Student: A tyrosine sits between two cysteines in this glutaredoxin domain-containing protein from Phaeovulum sp. What does a minibinder need to fit the surface around it?

The target is: MATTKIDIYTRPGCGYCVAAKRLLVQHNLPFKEYDLSIPEHADALHQRAPQARTVPQIFVGALHIGGFDNLNQKLSGRQDKPQ

The starting binder is: MSKEKMERLMKLFIEAIKQGVKDNEGFEKMAKKEGFTAKDVKDLYKNMEENPEEFDKLMKENL

Folding the sequences together gives this model.
Amino acid sequence: MATTKIDIYTRPGCGYCVAAKRLLVQHNLPFKEYDLSIPEHADALHQRAPQARTVPQIFVGALHIGGFDNLNQKLSGRQDKPQ
Amino acid sequence: MSKEKMERLMKLFIEAIKQGVKDNEGFEKMAKKEGFTAKDVKDLYKNMEENPEEFDKLMKENL
């Protein structure tokens, strides 16, 4: 049922990148990983979030969520209620 | 690295998250202060990817 695309931008040797992916898996949220060692992926991140200086960087559709702390705060402290 | 040492380092990573440490450099400094090597940290990251069950459990219980 989940059709919203989640993109995560990562680098090798990044513990918080691993943690972010595990958090997404735990919440049954499919994602696509973009390794920044590939220049096209680095260019894409720069276009989408020119101020980002760290990894991971997470997007839900066009919405820039931020890094691991932003994702964690959104997922673990949130209650989704119909308003 | 021993299983016990791996578990200790994994718990330290969870503690780093809880304390608001946001990046790998910050965690790695905490690990160094606690006597862990750069190799230990690399082994942790690999273990989290290859055998995630314990890390997943710790995240669920603590975060």

Tutor: All the structures and binding outcomes here come from computation, not measurement. The binder lies along the target helix running from Gly15 and that tyrosine, Tyr16, to Gln26. Every substitution is in the binder, and each variant is compared with the parent, the best design so far.

Student: Asp56 forms a salt bridge with target Arg22 and a backbone hydrogen bond to target Gln26. What does glutamate in its place do?

Tutor: Predicted affinity decreases. Both links survive, but binder Phe55 and Met59 lose contact with that arginine, so the longer side chain may disturb the packing around it.

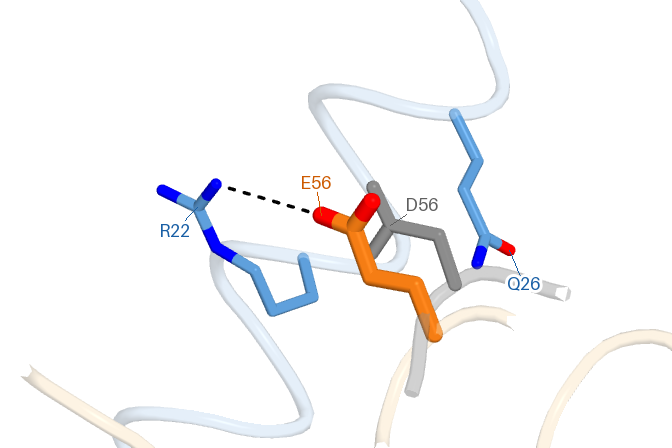
Glutamate in place of Asp56, with the old side chain gray, the new one orange, and target Arg22 and Gln26 blue. Only one of the repeated predictions is pictured each time, with dashes for its possible hydrogen bonds; the description keeps to bonds found in a majority of the models.

Student: How about valine, tyrosine and serine in place of Lys22, Glu49 and Asp56, which pair with target Asp69, Lys21 and Arg22, respectively?

Tutor: The modelled interaction gets much weaker, and no reliable binding arrangement emerges. Removing three salt bridges together is a plausible cause.

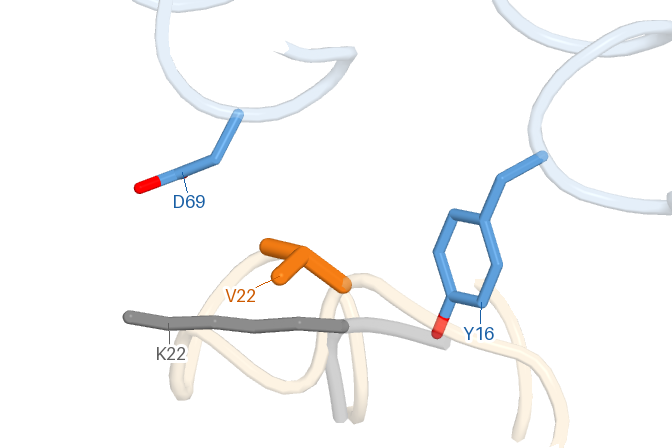
Valine in place of Lys22, with target Tyr16 and Asp69.

Student: Ile17 rests against target Tyr16 and Phe68. What about valine there, with leucine in place of Lys22 and glutamate in place of Asp56?

Tutor: That is expected to reduce affinity greatly. The binder's placement is uncertain, though a smaller nonpolar group and a missing charge may compound the glutamate's cost.

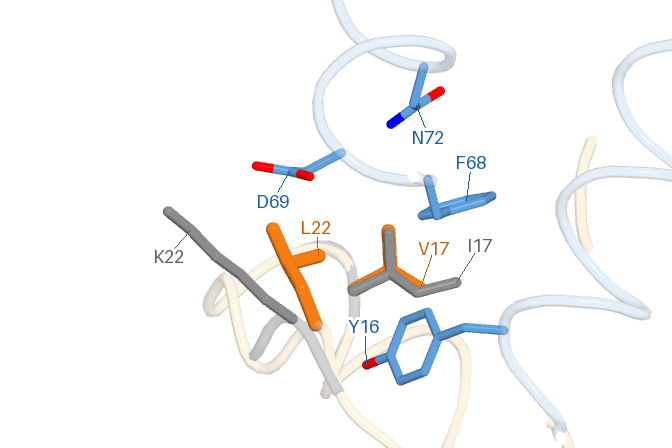
Leucine and valine in place of Lys22 and Ile17, overlaid on the parent's pose, with target Tyr16, Phe68 and Asp69.

Student: Ala16 and Phe27 graze target Tyr16, and Pro52 lies against target Arg22. Suppose serines replace the first two and glutamate the proline?

Tutor: Predicted affinity falls steeply, although Ser16 gains a hydrogen bond to the tyrosine and Glu52 a salt bridge with the arginine. Losing an aromatic ring and a rigid proline might unsettle the binder's own fold.

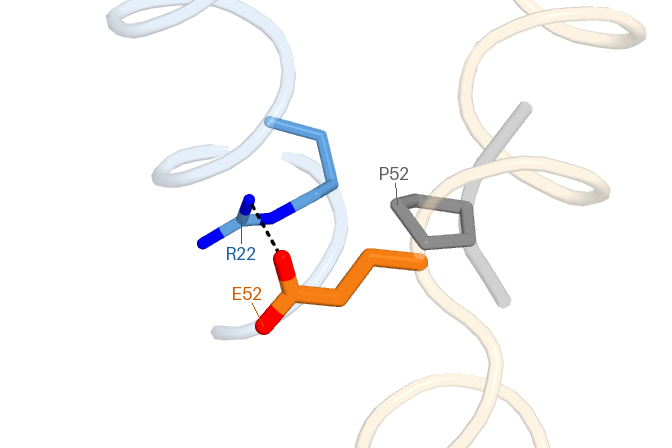
Glutamate in place of Pro52, with target Arg22.

Student: And leucine in place of Tyr45, which covers target Gly13 and Gly15?

Tutor: The modelled interaction gets weaker. Leucine reaches both glycines too, so the contacts don't explain it. Perhaps a flat ring fits their exposed backbone better.

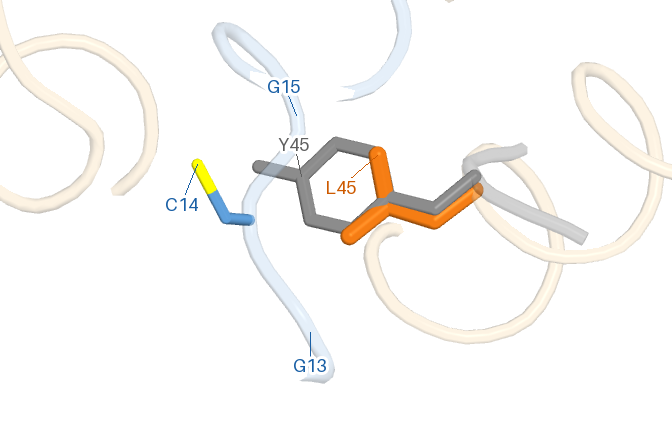
Leucine in place of Tyr45, with target Gly13, Cys14 and Gly15.

Student: Phe13 sits on target Gly15, Tyr16 and Ala19, Met48 meets target Val18, and Lys57 brushes target Gln26. What if they become tyrosine, tryptophan and glutamate, respectively?

Tutor: A large decrease in affinity is predicted. The binder shifts, with Tyr13 off target Ala19 and Trp48 on target Gly13 and Gly15, and binder Asn24 loses its hydrogen bonds. The added bulk may prevent the original seating.

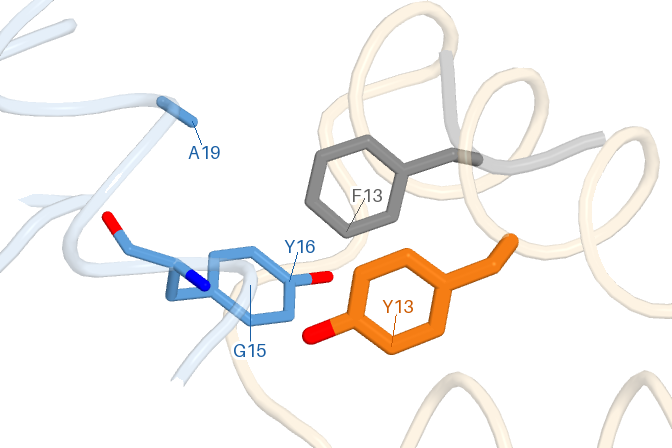
Tyrosine in place of Phe13, with target Gly15, Tyr16 and Ala19.

Student: Asn24 touches target Cys14 and hydrogen-bonds to the backbone of target Gly15 and Tyr16. How does leucine in its place fare?

Tutor: It is expected to reduce affinity. Leucine leans on target Tyr16, which binder Ile17 stops touching. Its side chain cannot form hydrogen bonds, which probably accounts for the loss.

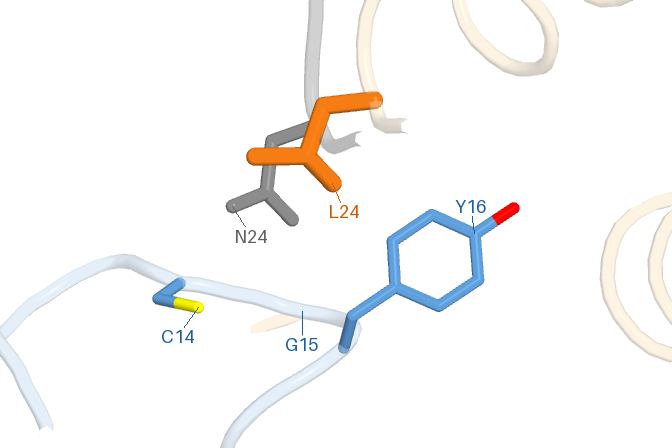
Leucine in place of Asn24, with target Cys14, Gly15 and Tyr16.

Student: What about threonine in place of Phe55, which presses against target Ala19 and Arg22?

Tutor: Predicted affinity goes down. Threonine hardly reaches the arginine, and binder Asn24 loses its hydrogen bond to target Tyr16. The large ring probably helps seat the binder along the helix.

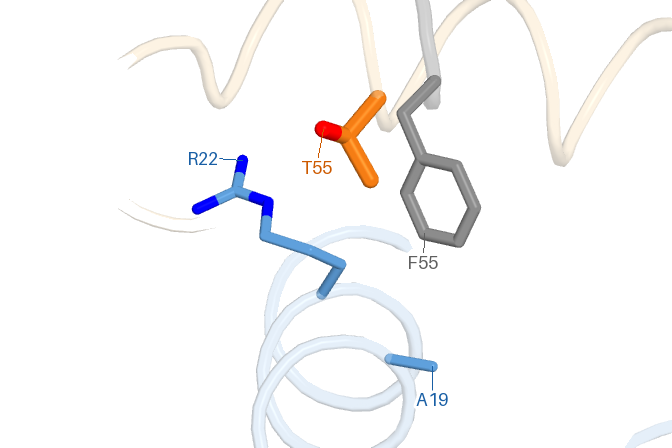
Threonine in place of Phe55, with target Ala19 and Arg22.

Student: And leucine in place of Pro52, another neighbour of target Arg22?

Tutor: The modelled interaction weakens. Leucine keeps that contact and new ones appear nearby, but binder Asn24 loses both hydrogen bonds. The gains apparently fail to cover that cost.

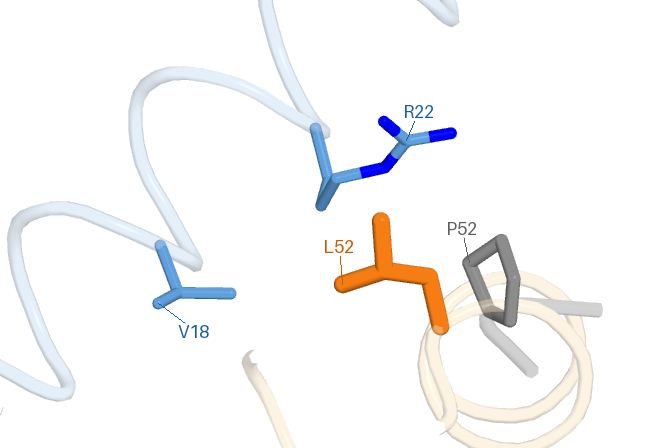
Leucine in place of Pro52, with target Val18 and Arg22.

Student: Val21 hydrogen-bonds through its backbone to target Tyr16, which Asp23 and Phe27 only skim. What about isoleucine in place of Val21, histidine in place of Asp23 and tyrosine in place of Phe27?

Tutor: Predicted affinity increases, and this variant becomes the parent. Ile21 keeps the backbone bond, Tyr27 stays at the margin, and His23 now rests on target Thr54. That added contact may help, but the three substitutions' effects cannot be separated.

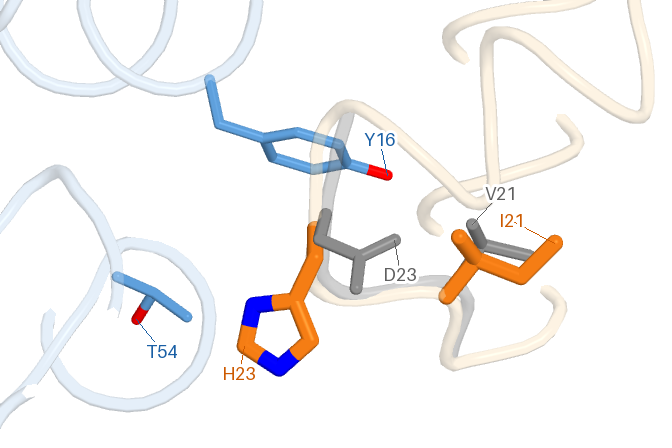
Isoleucine and histidine in place of Val21 and Asp23, with target Tyr16 and Thr54.

Student: On this parent, what does tyrosine in place of Phe13 do alone, over target Gly15, Tyr16 and Ala19?

Tutor: The modelled interaction gets far weaker, leaving no dependable pose. Tyrosine adds only a hydroxyl, so this spot probably lacks either room or a hydrogen-bonding partner for it.

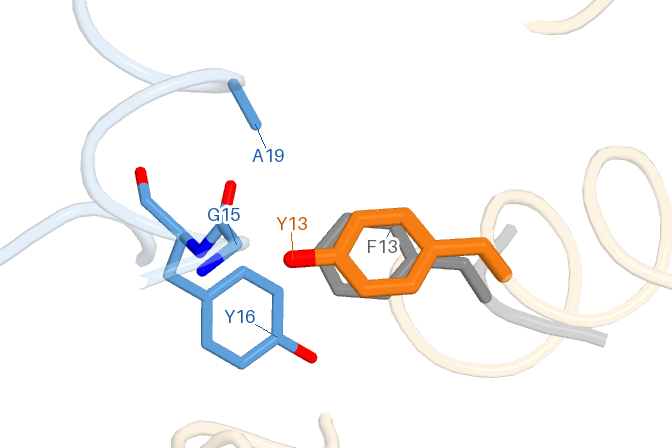
Tyrosine in place of Phe13, with target Gly15, Tyr16 and Ala19.

Student: And aspartate in place of Asn24, which touches target Cys14 and Tyr16 and bonds to the backbone there?

Tutor: This is expected to enhance affinity, and it is carried forward. Asp24 keeps the cysteine contact and both hydrogen bonds, to target Gly15 and Tyr16. These residues begin a helix, where free backbone NH groups and a partial positive charge probably favor a carboxylate over a neutral amide.

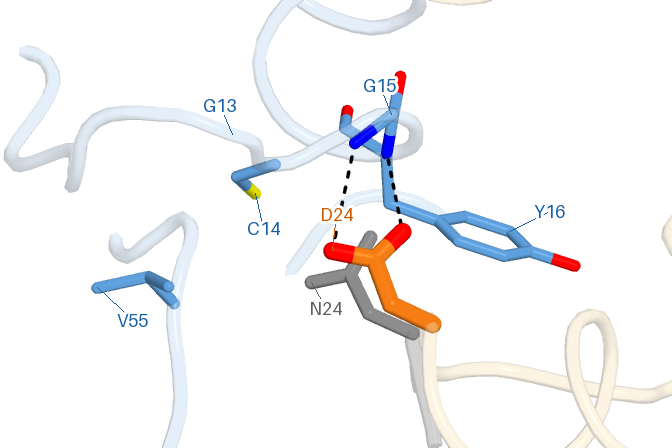
Aspartate in place of Asn24, with target Cys14, Gly15 and Tyr16.

Student: Met59 now touches only target Arg22. What about arginine there, with proline in place of Ala16, near target Tyr16, and leucine in place of Lys22, the partner of target Asp69?

Tutor: Predicted affinity drops sharply, and the binder cannot be placed with confidence. Proline may distort its helix, leucine cannot form the salt bridge, and the two arginines could repel each other.

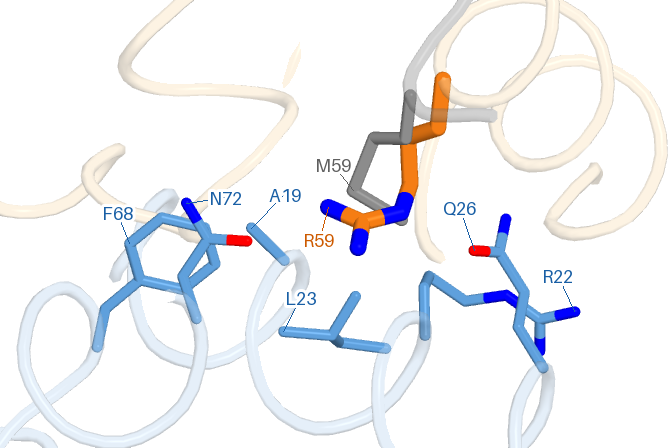
Arginine in place of Met59, overlaid on the parent's pose, with target Ala19, Arg22, Leu23 and Gln26.

Student: Ile17, Ile21 and Asp24 all engage target Tyr16. Suppose valines replace both isoleucines and leucine replaces the aspartate?

Tutor: The modelled interaction gets much weaker. Val17 keeps only target Phe68, Val21 retains its backbone bond, and Leu24 touches the tyrosine without hydrogen bonding. Binder Lys22 also loses its salt bridge, so several losses probably contribute.

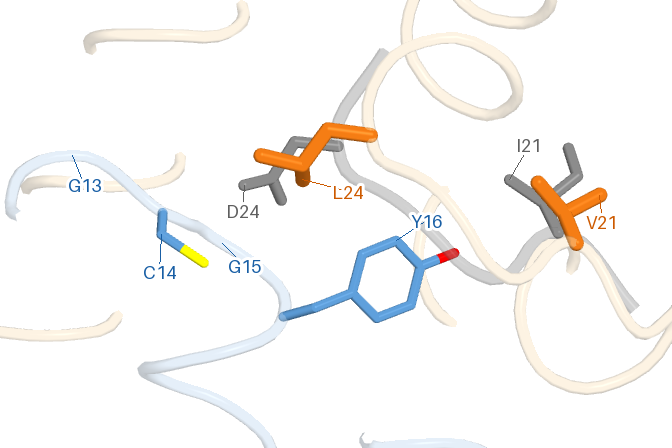
Leucine and valine in place of Asp24 and Ile21, with target Gly13 through Tyr16.

Student: What about just leucine in place of Asp24, at the start of the target helix?

Tutor: That alone is expected to reduce affinity greatly. Leucine touches target Cys14 and Tyr16, but both hydrogen bonds vanish and binder His23 leaves target Thr54. Nonpolar contact seems a poor exchange for satisfying those backbone groups.

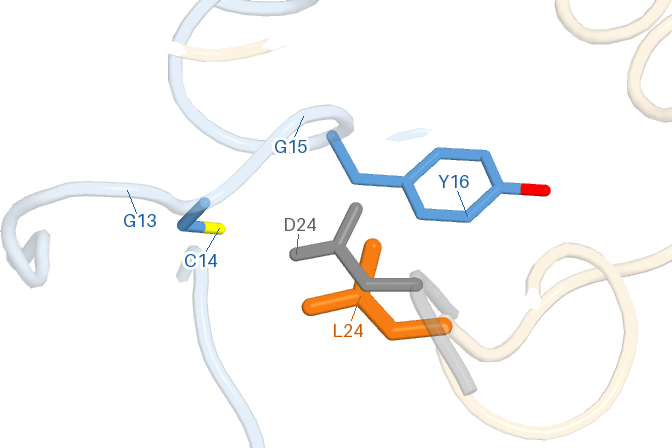
Leucine in place of Asp24, with target Gly13 through Tyr16.

Student: Phe13 and Asp24 both meet target Gly15 and Tyr16, while Asp56 pairs with target Arg22. What if they become valine, leucine and glutamine, respectively?

Tutor: Predicted affinity decreases greatly, with no trustworthy pose to inspect. The leucine is already costly alone, and losing the ring and the salt bridge may add to that.

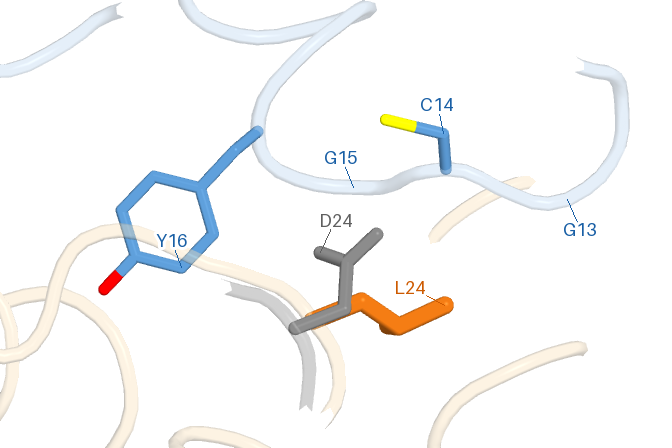
Leucine in place of Asp24, overlaid on the parent's pose, with target Gly13 through Tyr16.

Student: How about arginine and glutamate in place of Ala16 and Ile21, both beside target Tyr16, plus methionine in place of Lys60, which touches target Gln26?

Tutor: The modelled interaction becomes far weaker. The new contacts are uncertain, but two charged side chains may fit poorly around the tyrosine ring.

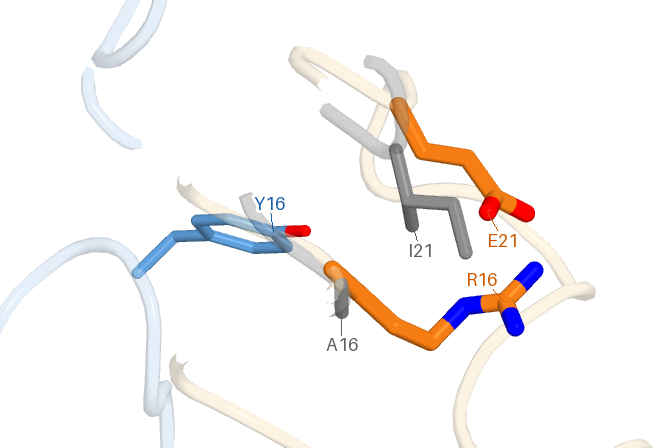
Glutamate and arginine in place of Ile21 and Ala16, with target Tyr16.

Student: What does lysine in place of Asp56 do, next to target Arg22 and Gln26?

Tutor: Expected affinity falls a long way. Lysine makes no lasting contact with the target, probably because reversing the charge turns attraction to the arginine into repulsion.

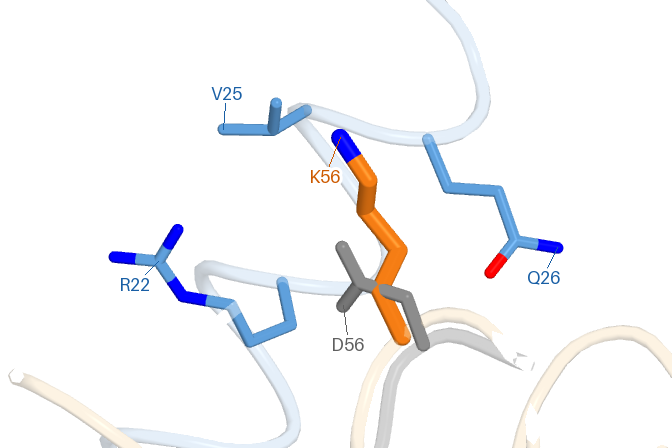
Lysine in place of Asp56, with target Arg22, Val25 and Gln26.

Student: And asparagine in place of Asp56, facing the same two target residues?

Tutor: Predicted affinity decreases, though less than with lysine. Asparagine touches target Arg22 but has neither the salt bridge nor the backbone bond to target Gln26. Together with the glutamate variant, this suggests that both charge and length matter.

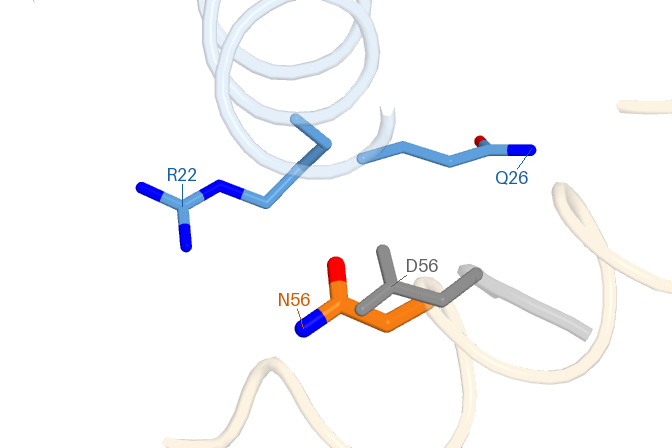
Asparagine in place of Asp56, with target Arg22 and Gln26.

Student: Which design comes out best overall?

Tutor: The one with isoleucine, histidine, aspartate and tyrosine in place of Val21, Asp23, Asn24 and Phe27. Its predicted affinity is far above the starting binder's, and its interface is modelled with confidence.

Its sequence is: MSKEKMERLMKLFIEAIKQGIKHDEGYEKMAKKEGFTAKDVKDLYKNMEENPEEFDKLMKENL

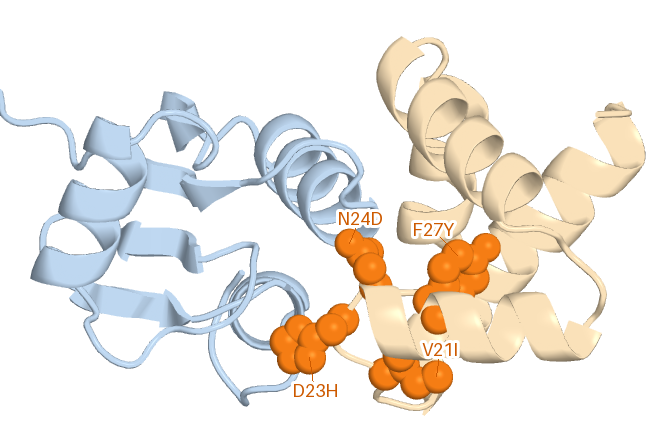
The whole final complex, with the target pale blue, the binder pale orange and the side chains that differ from the start as orange spheres.

Student: So what does this target want from a binder?

Tutor: The predictions favor a hydrogen-bond acceptor at binder position 24, preferably aspartate, facing the backbone of target Gly15 and Tyr16, and a short acidic side chain at 56 for target Arg22. Along that helix they favor the binder's rings at Phe13, Tyr45 and Phe55, with compact Pro52 nearby.

Binder Ile21, His23 and Tyr27 are favored as a set. Ile17 and Met48 supply nonpolar packing, and Lys22 and Glu49 pair with target Asp69 and Lys21, though no variant isolates their contributions.

The predictions argue most strongly against a hydroxyl on the ring at binder position 13, leucine at 24 and a positive charge at 56. They also discourage added bulk that wins new contacts while pulling position 24 away from the target's backbone.